# Reading a Helical Minibinder Against a Carrier Domain, Swap by Swap

The target is a carrier domain-containing protein from Pseudonocardiaceae.

Target sequence: MSDNNLAAKVDLTLVDEVEEMVRNTAQLICAEQPDVPEPQSLMDLDSFSMVQILLELENTTGMQLLERFENFREGETFRDLAAFVVTLAAEDDAAAAAGEQPDTPAGAQDPARN

Starting binder, a 72-residue minibinder: SLSPLEEAEILKERLRKALIALIAFFYDLRKREARAEGEEPEDFERRIAAQQARDVQRYLEFTQREKERALQ

Predicted starting complex, target first:
Amino acid sequence: MSDNNLAAKVDLTLVDEVEEMVRNTAQLICAEQPDVPEPQSLMDLDSFSMVQILLELENTTGMQLLERFENFREGETFRDLAAFVVTLAAEDDAAAAAGEQPDTPAGAQDPARN
Amino acid sequence: SLSPLEEAEILKERLRKALIALIAFFYDLRKREARAEGEEPEDFERRIAAQQARDVQRYLEFTQREKERALQ
């Protein structure tokens, strides 16, 4: 609760908070590109911008997302992506509660929550 | 333990697989949109191919920069 950064405070069980994080991340990635308007939905993005968004979300949340995106079949909105992230976070929490340690791909670390 | 170069190679492969999946996702999304708008298939294929080429080029540039960083 006393962290200095919004990303450090995001509750991954609350879809509204996750949606805001996703929107902010997409805005930051797109703002790095000249003449790209502020994205309103996933339809406003391209493939590599989405890769960058997912990578930044991994850095922010400590989650593994890149390999799991292939299961994101029918999404058009930032809320759809946020709901997907909430679902994955719940799966990770359930795995931690069962005493399983999720395999961390490619050198990423995902510290367990209490 | 992994060296910085090994970590960069692993990241490169992760990004490649993600980009392939996302290219397929956006192709389907864009094709549905193009069909609804009545765009000619030849015109659609030309513009989507150009978009995909730009995405691949950005991936190549990004992964090269990560490799150079890892060699430092």
């Amino acid at each position: 609760m006393s962290d200095n950064n919004l990303a450090a405070k995001v509750d991954l069980t609350l879809v509204d908070e996750v949606e805001e994080m996703v929107r902010n991340t997409a805005q930051l990635i797109c703002a790095e590109q000249p003449d790209v308007p502020e994205p309103q939905s996933l339809m406003d993005l391209d493939s590599f911008s989405m890769v960058q968004i997912l990578l930044e979300l991994e850095n922010t949340t400590g989650m593994q997302l890149l390999e799991r995106f292939e299961n994101f079949r029918e999404g058009e909105t930032f809320r759809d992506l946020a709901a997907f992230v909430v679902t994955l976070a719940a799966e990770d929490d359930a795995a931690a509660a069962a005493g399983e340690q999720p395999d961390t791909p490619a050198g990423a670390q995902d510290p367990a929550r209490n | 333990s992994l060296s910085p170069l090994e970590e960069a190679e692993i990241l490169k492969e992760r990004l490649r697989k993600a980009l392939i999946a996302l290219i397929a996702f956006f192709y389907d999304l864009r094709k549905r949109e193009a069909r609804a708008e009545g765009e000619e298939p030849e015109d659609f294929e030309r513009r989507i191919a150009a978009q995909q080429a730009r995405d691949v080029q950005r991936y190549l540039e990004f992964t090269q920069r990560e490799k150079e960083r890892a060699l430092q």

The structures and binding effects described here, though plausible, are computed, not measured.

## R30L and D55W

What happens when two charged binder residues, R30 on helix 1 and D55 on helix 2, give way to the greasy L30 and the large aromatic W55?

Result: The variant is much less likely to bind, by the model, so the working design remains the starting one. R30 had hydrogen-bonded to the target's backbone at M43 and L45; L30 makes no steady contact. D55 had hydrogen-bonded to the backbone of S47, and W55 only packs against D46 and S47. Probably the lost polar contacts matter, since neither new side chain can replace them.

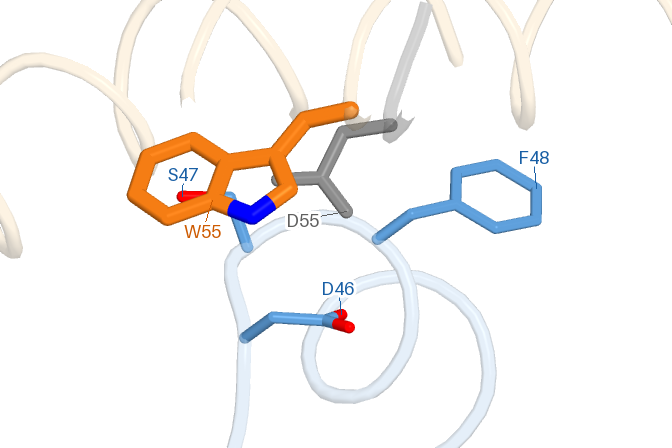
Close-up of D55W, with the old side chain gray, the new one orange, and target residues D46, S47 and F48 blue. Dashes in these pictures mark polar contacts in a single prediction; a bond that most other predictions lack is treated as absent in the text.

## A18E and L19F

Neighbors on helix 1 change together: small A18 becomes acidic E18, and L19 becomes aromatic F19. Can this stretch take a charge and a ring?

Result: Predicted binding is greatly diminished, and the working design is kept. A18 had packed on the target's L66; E18 still does, but now lies close to E67, another acid. Like charges repel, which may be part of the cost. F19 keeps L19's contacts with S47, F48 and V51, so the contacts give no reason to blame it.

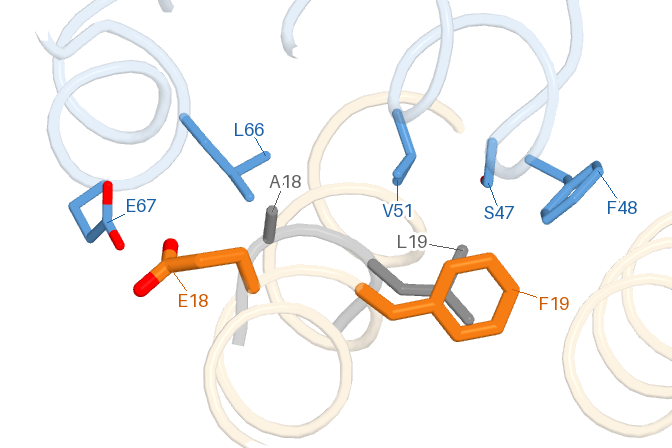
Close-up of A18E and L19F, with target residues S47, F48, V51, L66 and E67.

## R30K and R58L

K30 keeps the positive charge of R30 on helix 1, while L58 removes the charge of R58 on helix 2. Is charge alone enough at position 30?

Result: The swaps are predicted to destabilize the complex strongly, and the working design stands. R30's hydrogen bonds to the backbone of M43 and L45 disappear, as do R58's salt bridge with D46 and its hydrogen bonds to S49 and Q52. Neither new residue makes steady contact. The binder also shifts, and R14 loses its salt bridges with E58 and E67. The likeliest reading is a loss of polar anchoring, though the two swaps can't be separated.

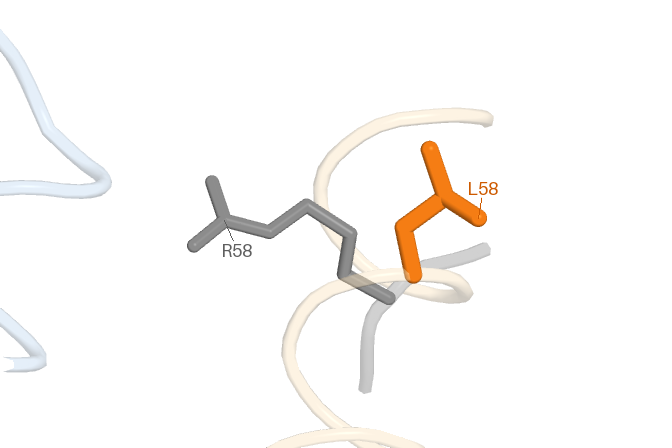
Close-up of R58L, the old binder laid onto the new pose, with no target residue close enough to be drawn.

## A18V and E33D

Both swaps on helix 1 are modest: V18 is a little bulkier than A18, and D33 is a shorter acid than E33. Does the interface notice?

Result: By the model, this variant is far less likely to bind, and the working design is unchanged. V18 still packs on L66 and D33 still packs on M43. The losses are nearby: L19 no longer packs on F48, and L22's backbone hydrogen bond to S47 is gone. Perhaps the extra bulk at 18 crowds a close-fitting spot, but E33D changes too.

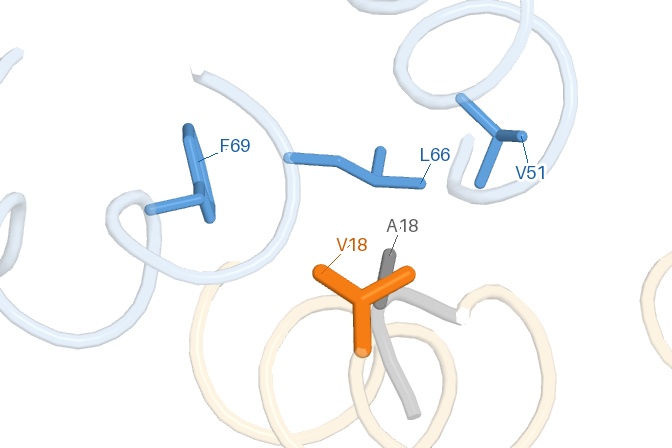
Close-up of A18V, with target residues V51, L66 and F69.

## R32A and R58E

Two arginines leave at once. A32, on helix 1, is small and neutral; E58, on helix 2, reverses the charge. What becomes of the complex?

Result: The modelled interface improves, and this variant becomes the working design. The contacts don't explain why. R32 had only grazed E76, and A32 touches nothing steadily. R58 gives up its salt bridge with D46 and its hydrogen bonds to S49 and Q52, while E58 keeps only the packing on F48. Elsewhere, L15 gains packing on L66 and A18 on V51. Neither swap can claim the credit alone.

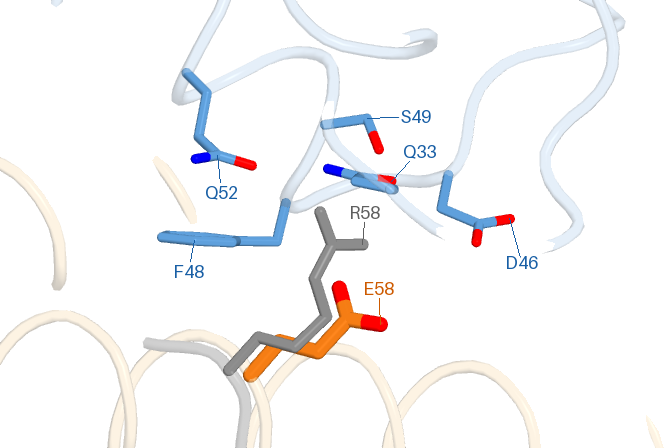
Close-up of R58E, with target residues Q33, D46, F48, S49 and Q52.

## R14Y and F25L

On helix 1, Y14 trades a positive charge for an aromatic ring, and L25 trades a ring for a smaller greasy chain. Are these fair exchanges?

Result: The modelled interface deteriorates badly, and the working design holds. R14 had formed salt bridges with E58 and E67 and packed on L66; F25 had packed on F69 and F72. The variant's placement is too uncertain for its new contacts to be read. One plausible cause is that tyrosine cannot answer two acids with a positive charge.

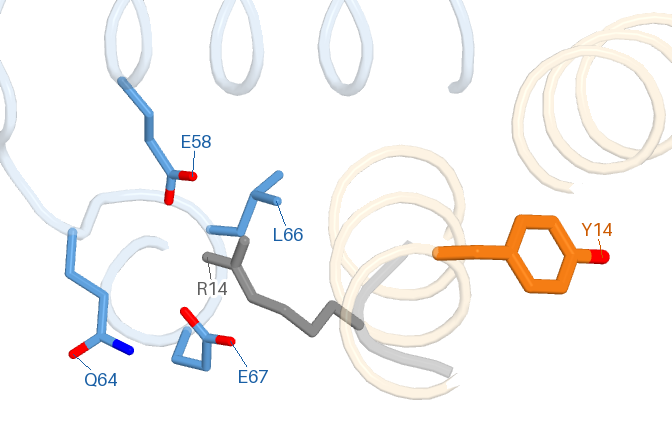
Close-up of R14Y from the pair with F25L, the variant laid onto the earlier design's pose, with target residues E58, Q64, L66 and E67.

## R14Y and Q51K

Y14 returns, now with K51 on helix 2, where a neutral glutamine becomes positively charged. Does the new partner alter the picture?

Result: Predicted binding again falls sharply, and the working design is retained. R14's salt bridges with E58 and E67 are at stake once more, along with Q51's hydrogen bond to D46. Lysine's charge might be expected to suit acidic D46, but the model places this variant without confidence, so no new contact can be trusted. Losing the charge at 14 remains a reasonable suspect.

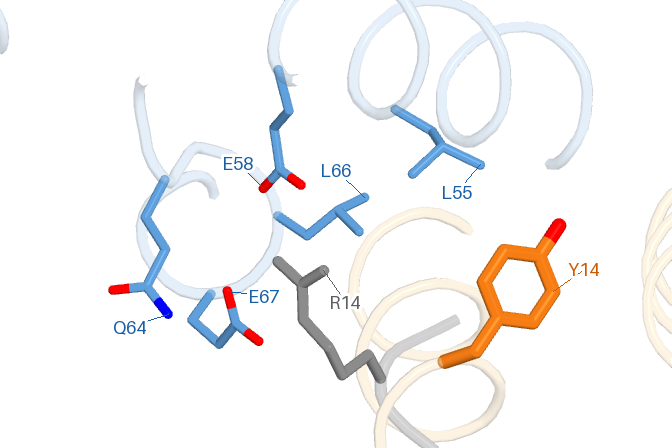
Close-up of R14Y from the pair with Q51K, the variant laid onto the earlier design's pose, with target residues L55, E58, Q64, L66 and E67.

## L11E and F26R

Two greasy residues of helix 1 turn charged: L11 becomes E11, and F26 becomes R26. Can polar contacts stand in for packing?

Result: The variant is less likely to bind, by the model, and the working design stays. E11 still packs on L55. F26 had packed on L45, S47 and M50; R26 instead hydrogen-bonds to S47 and to the backbone of L42 and L45. L22 also loses V51, and F25 loses F69. The new hydrogen bonds apparently don't repay the lost greasy packing.

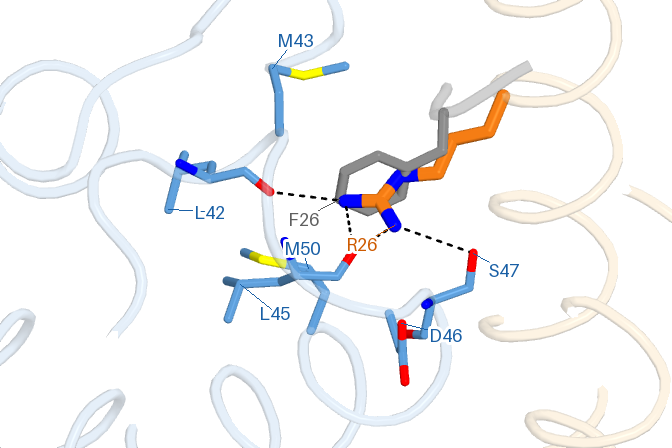
Close-up of F26R, with target residues L42, M43, L45, D46, S47 and M50.

## R30E and D55L

Here R30 on helix 1 has its charge reversed, and D55 on helix 2 loses its charge altogether. Which contacts survive?

Result: The complex is predicted to be strongly destabilized, leaving the working design in place. E30 makes no steady contact where R30 had hydrogen-bonded to the backbone of M43 and L45. L55 packs on F48 but cannot make D55's hydrogen bonds to the backbone of S47 and F48. Those lost bonds offer a likely reason, shared between the two swaps.

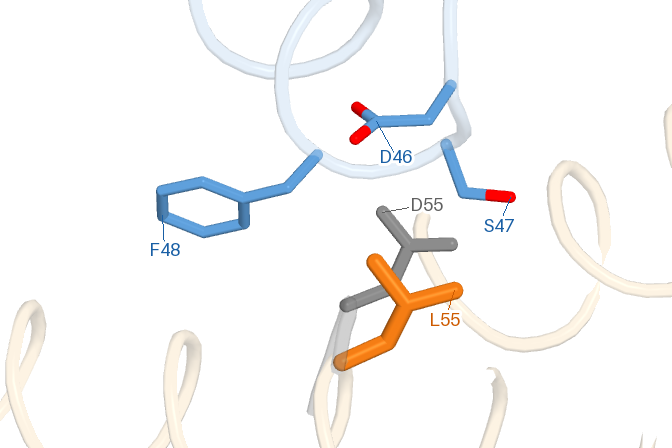
Close-up of D55L, with target residues D46, S47 and F48.

## I23N and L29A

On helix 1, N23 brings a polar group where I23 was greasy, and A29 trims L29 to a stub. Does either matter?

Result: Predicted binding is essentially unchanged, and the working design is not replaced. I23 had only brushed S47, while N23 hydrogen-bonds to it. L29 had packed on M43, which A29 hardly reaches, though F25 and F26 now pack there. Q51 loses its hydrogen bond to D46. Gains and losses may simply offset each other.

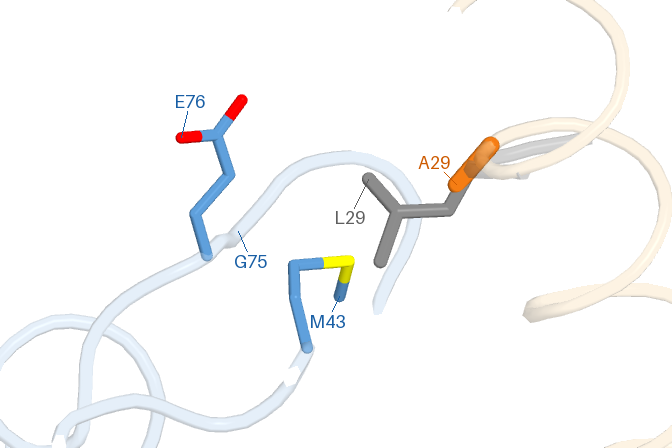
Close-up of L29A, with target residues M43, G75 and E76.

## L19A and Y59F

A19 shortens a greasy side chain on helix 1, while F59 removes a hydroxyl from Y59 on helix 2. Can one helix cover for the other?

Result: This variant is much less likely to bind, by the model, and the working design carries on. L19 had packed on S47, F48 and V51; A19 has no steady contact. F59 picks up those same three residues, where Y59 had packed on F48 alone, yet the prediction still falls. Alanine is probably too small to fill leucine's place.

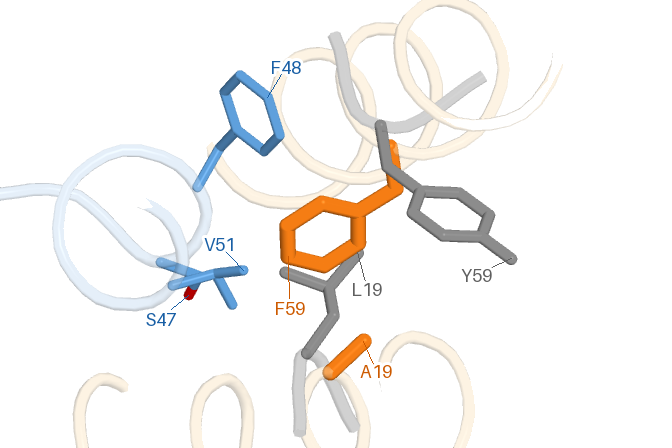
Close-up of L19A and Y59F, with target residues S47, F48 and V51.

## R14H and D55N

Both swaps are gentler in size: H14 for R14 on helix 1, and neutral N55 for D55 on helix 2. Is near enough good enough?

Result: Binding is predicted to diminish greatly, and the working design is kept. H14 hydrogen-bonds to E67 but forms neither of R14's salt bridges, with E58 and E67. N55 escapes the like charge of nearby D46, yet loses the hydrogen bonds to the backbone of S47 and F48. The weaker polar contacts probably contribute, at one position or both.

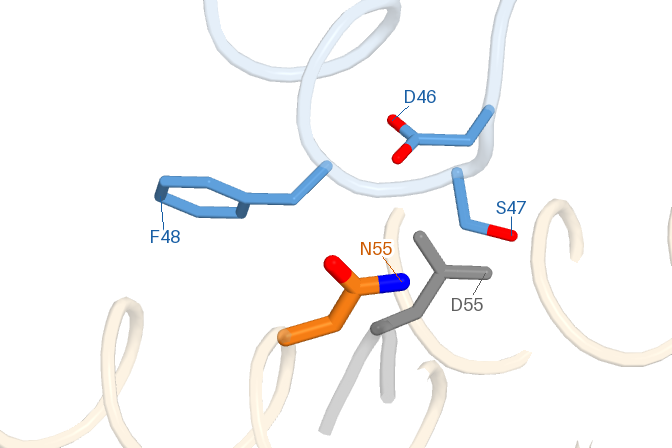
Close-up of D55N, with target residues D46, S47 and F48.

## R30M and E33D

M30 is long but uncharged, and D33 shortens an acid one turn further along helix 1. Is length what position 30 needs?

Result: The modelled interface deteriorates severely, so the working design is untouched. R30 had hydrogen-bonded to the backbone of M43 and L45, while E33 only grazed M43. The new placement is too uncertain to read, but methionine's side chain cannot donate those hydrogen bonds, a likely part of the loss.

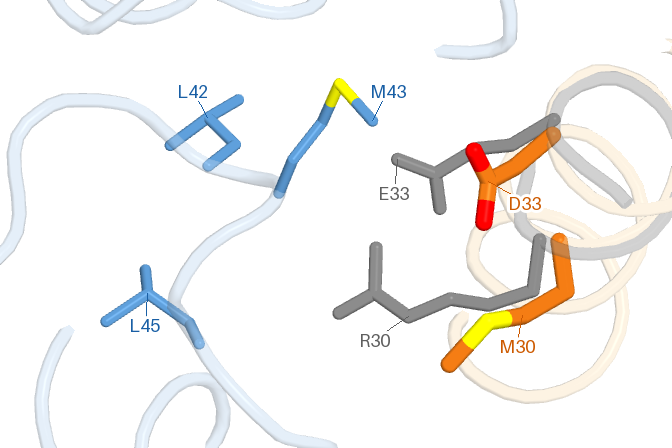
Close-up of R30M and E33D, with target residues L42, M43 and L45.

## R14K and E33Q

K14 keeps the positive charge of R14, and Q33 neutralizes E33, both on helix 1. Will any positive residue do at 14?

Result: The swaps are predicted to destabilize the complex strongly, and the working design persists. K14 packs on L66 and E67 but shows no salt bridge, where R14 had paired with both E58 and E67. E33's slight touch on M43 also vanishes. Charge alone, it seems, doesn't secure the pairing, though E33Q may share the blame.

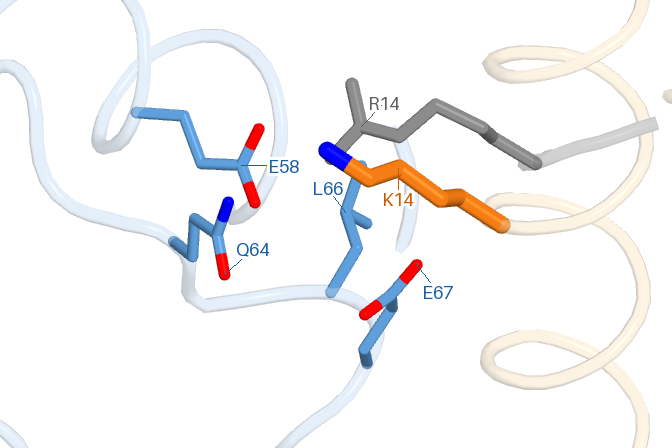
Close-up of R14K, with target residues E58, Q64, L66 and E67.

## L15M and L22A

On helix 1, M15 is a more flexible greasy residue than L15, and A22 is much smaller than L22. What does the packing do?

Result: The variant is more likely to bind, by the model, and becomes the working design. M15 packs on F48, V51 and L55, where L15 had packed on V51 and L66. A22 contacts S47 and M50 but gives up V51 and F69. R14 gains packing on E67, and F26 and D55 on D46. Methionine's flexibility may help it fit, but the pair can't be split.

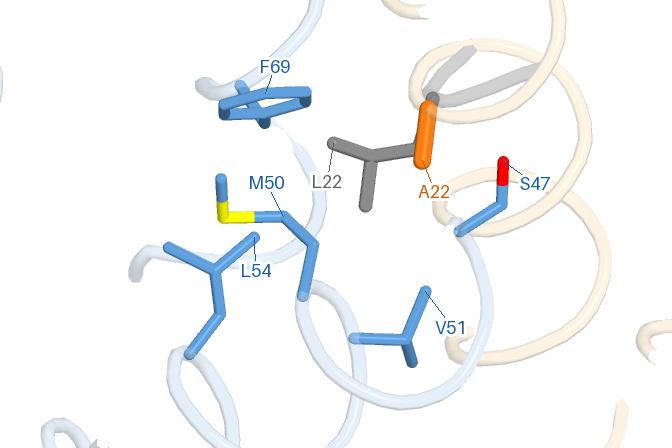
Close-up of L22A, with target residues S47, M50, V51, L54 and F69.

## D43E and E58R

Both positions are on helix 2. E43 lengthens an acid, and R58 restores the residue the binder began with. Does position 58 want its arginine back?

Result: Predicted binding holds about level, and the working design stays. Position 43 has no steady contact before or after. R58 regains its salt bridge with D46 and hydrogen bonds to Q33, S49 and Q52, where E58 had packed on F48 near the like charge of D46. These extra contacts bring no predicted gain, and the model doesn't show why.

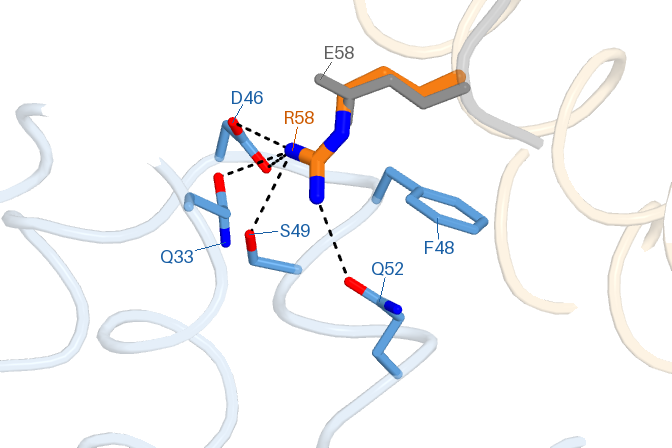
Close-up of E58R, with target residues Q33, D46, F48, S49 and Q52.

## The Final Design

The best design overall is the one carrying R32A, R58E, L15M and L22A. By the model, it is much more likely to bind than the starting binder.

Final sequence: SLSPLEEAEILKERMRKALIAAIAFFYDLRKAEARAEGEEPEDFERRIAAQQARDVQEYLEFTQREKERALQ

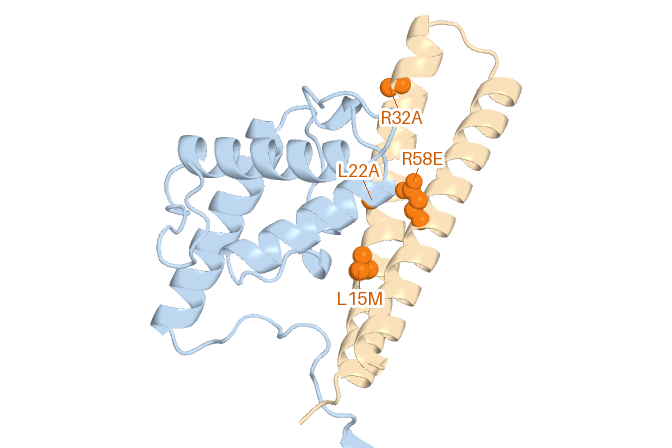
The whole final complex, target pale blue and binder pale orange, with the side chains that differ from the start as orange spheres.

## What This Target Wants From a Binder

The predictions favor a greasy helix 1 framed by a few exact polar contacts. L19 and F26 pack around the target's S47, and F25 packs on F69 and F72. Alanine or phenylalanine at 19, leucine at 25 and arginine at 26 all appear in variants that fare worse. Position 18 seems to want to stay small: valine and glutamate both coincide with large losses. Positions 15 and 22 accept methionine and alanine as a pair.

Arginine is favored at 14, facing the acids E58 and E67, and at 30, reaching the backbone of M43 and L45. Every replacement tried at either position, lysine included, accompanies a large predicted loss. On helix 2, D55 holds the backbone of S47 and F48, and tryptophan, leucine and asparagine all fail to keep those bonds. Each of these swaps had a partner, so the lessons are strong hints, not proof.

Position 58 is more forgiving: glutamate and arginine score alike in the final setting, although leucine appears in a losing pair. The model advises against trading the arginines at 14 and 30 or the aspartate at 55, adding an acid beside E67, or assuming that more contacts mean better binding.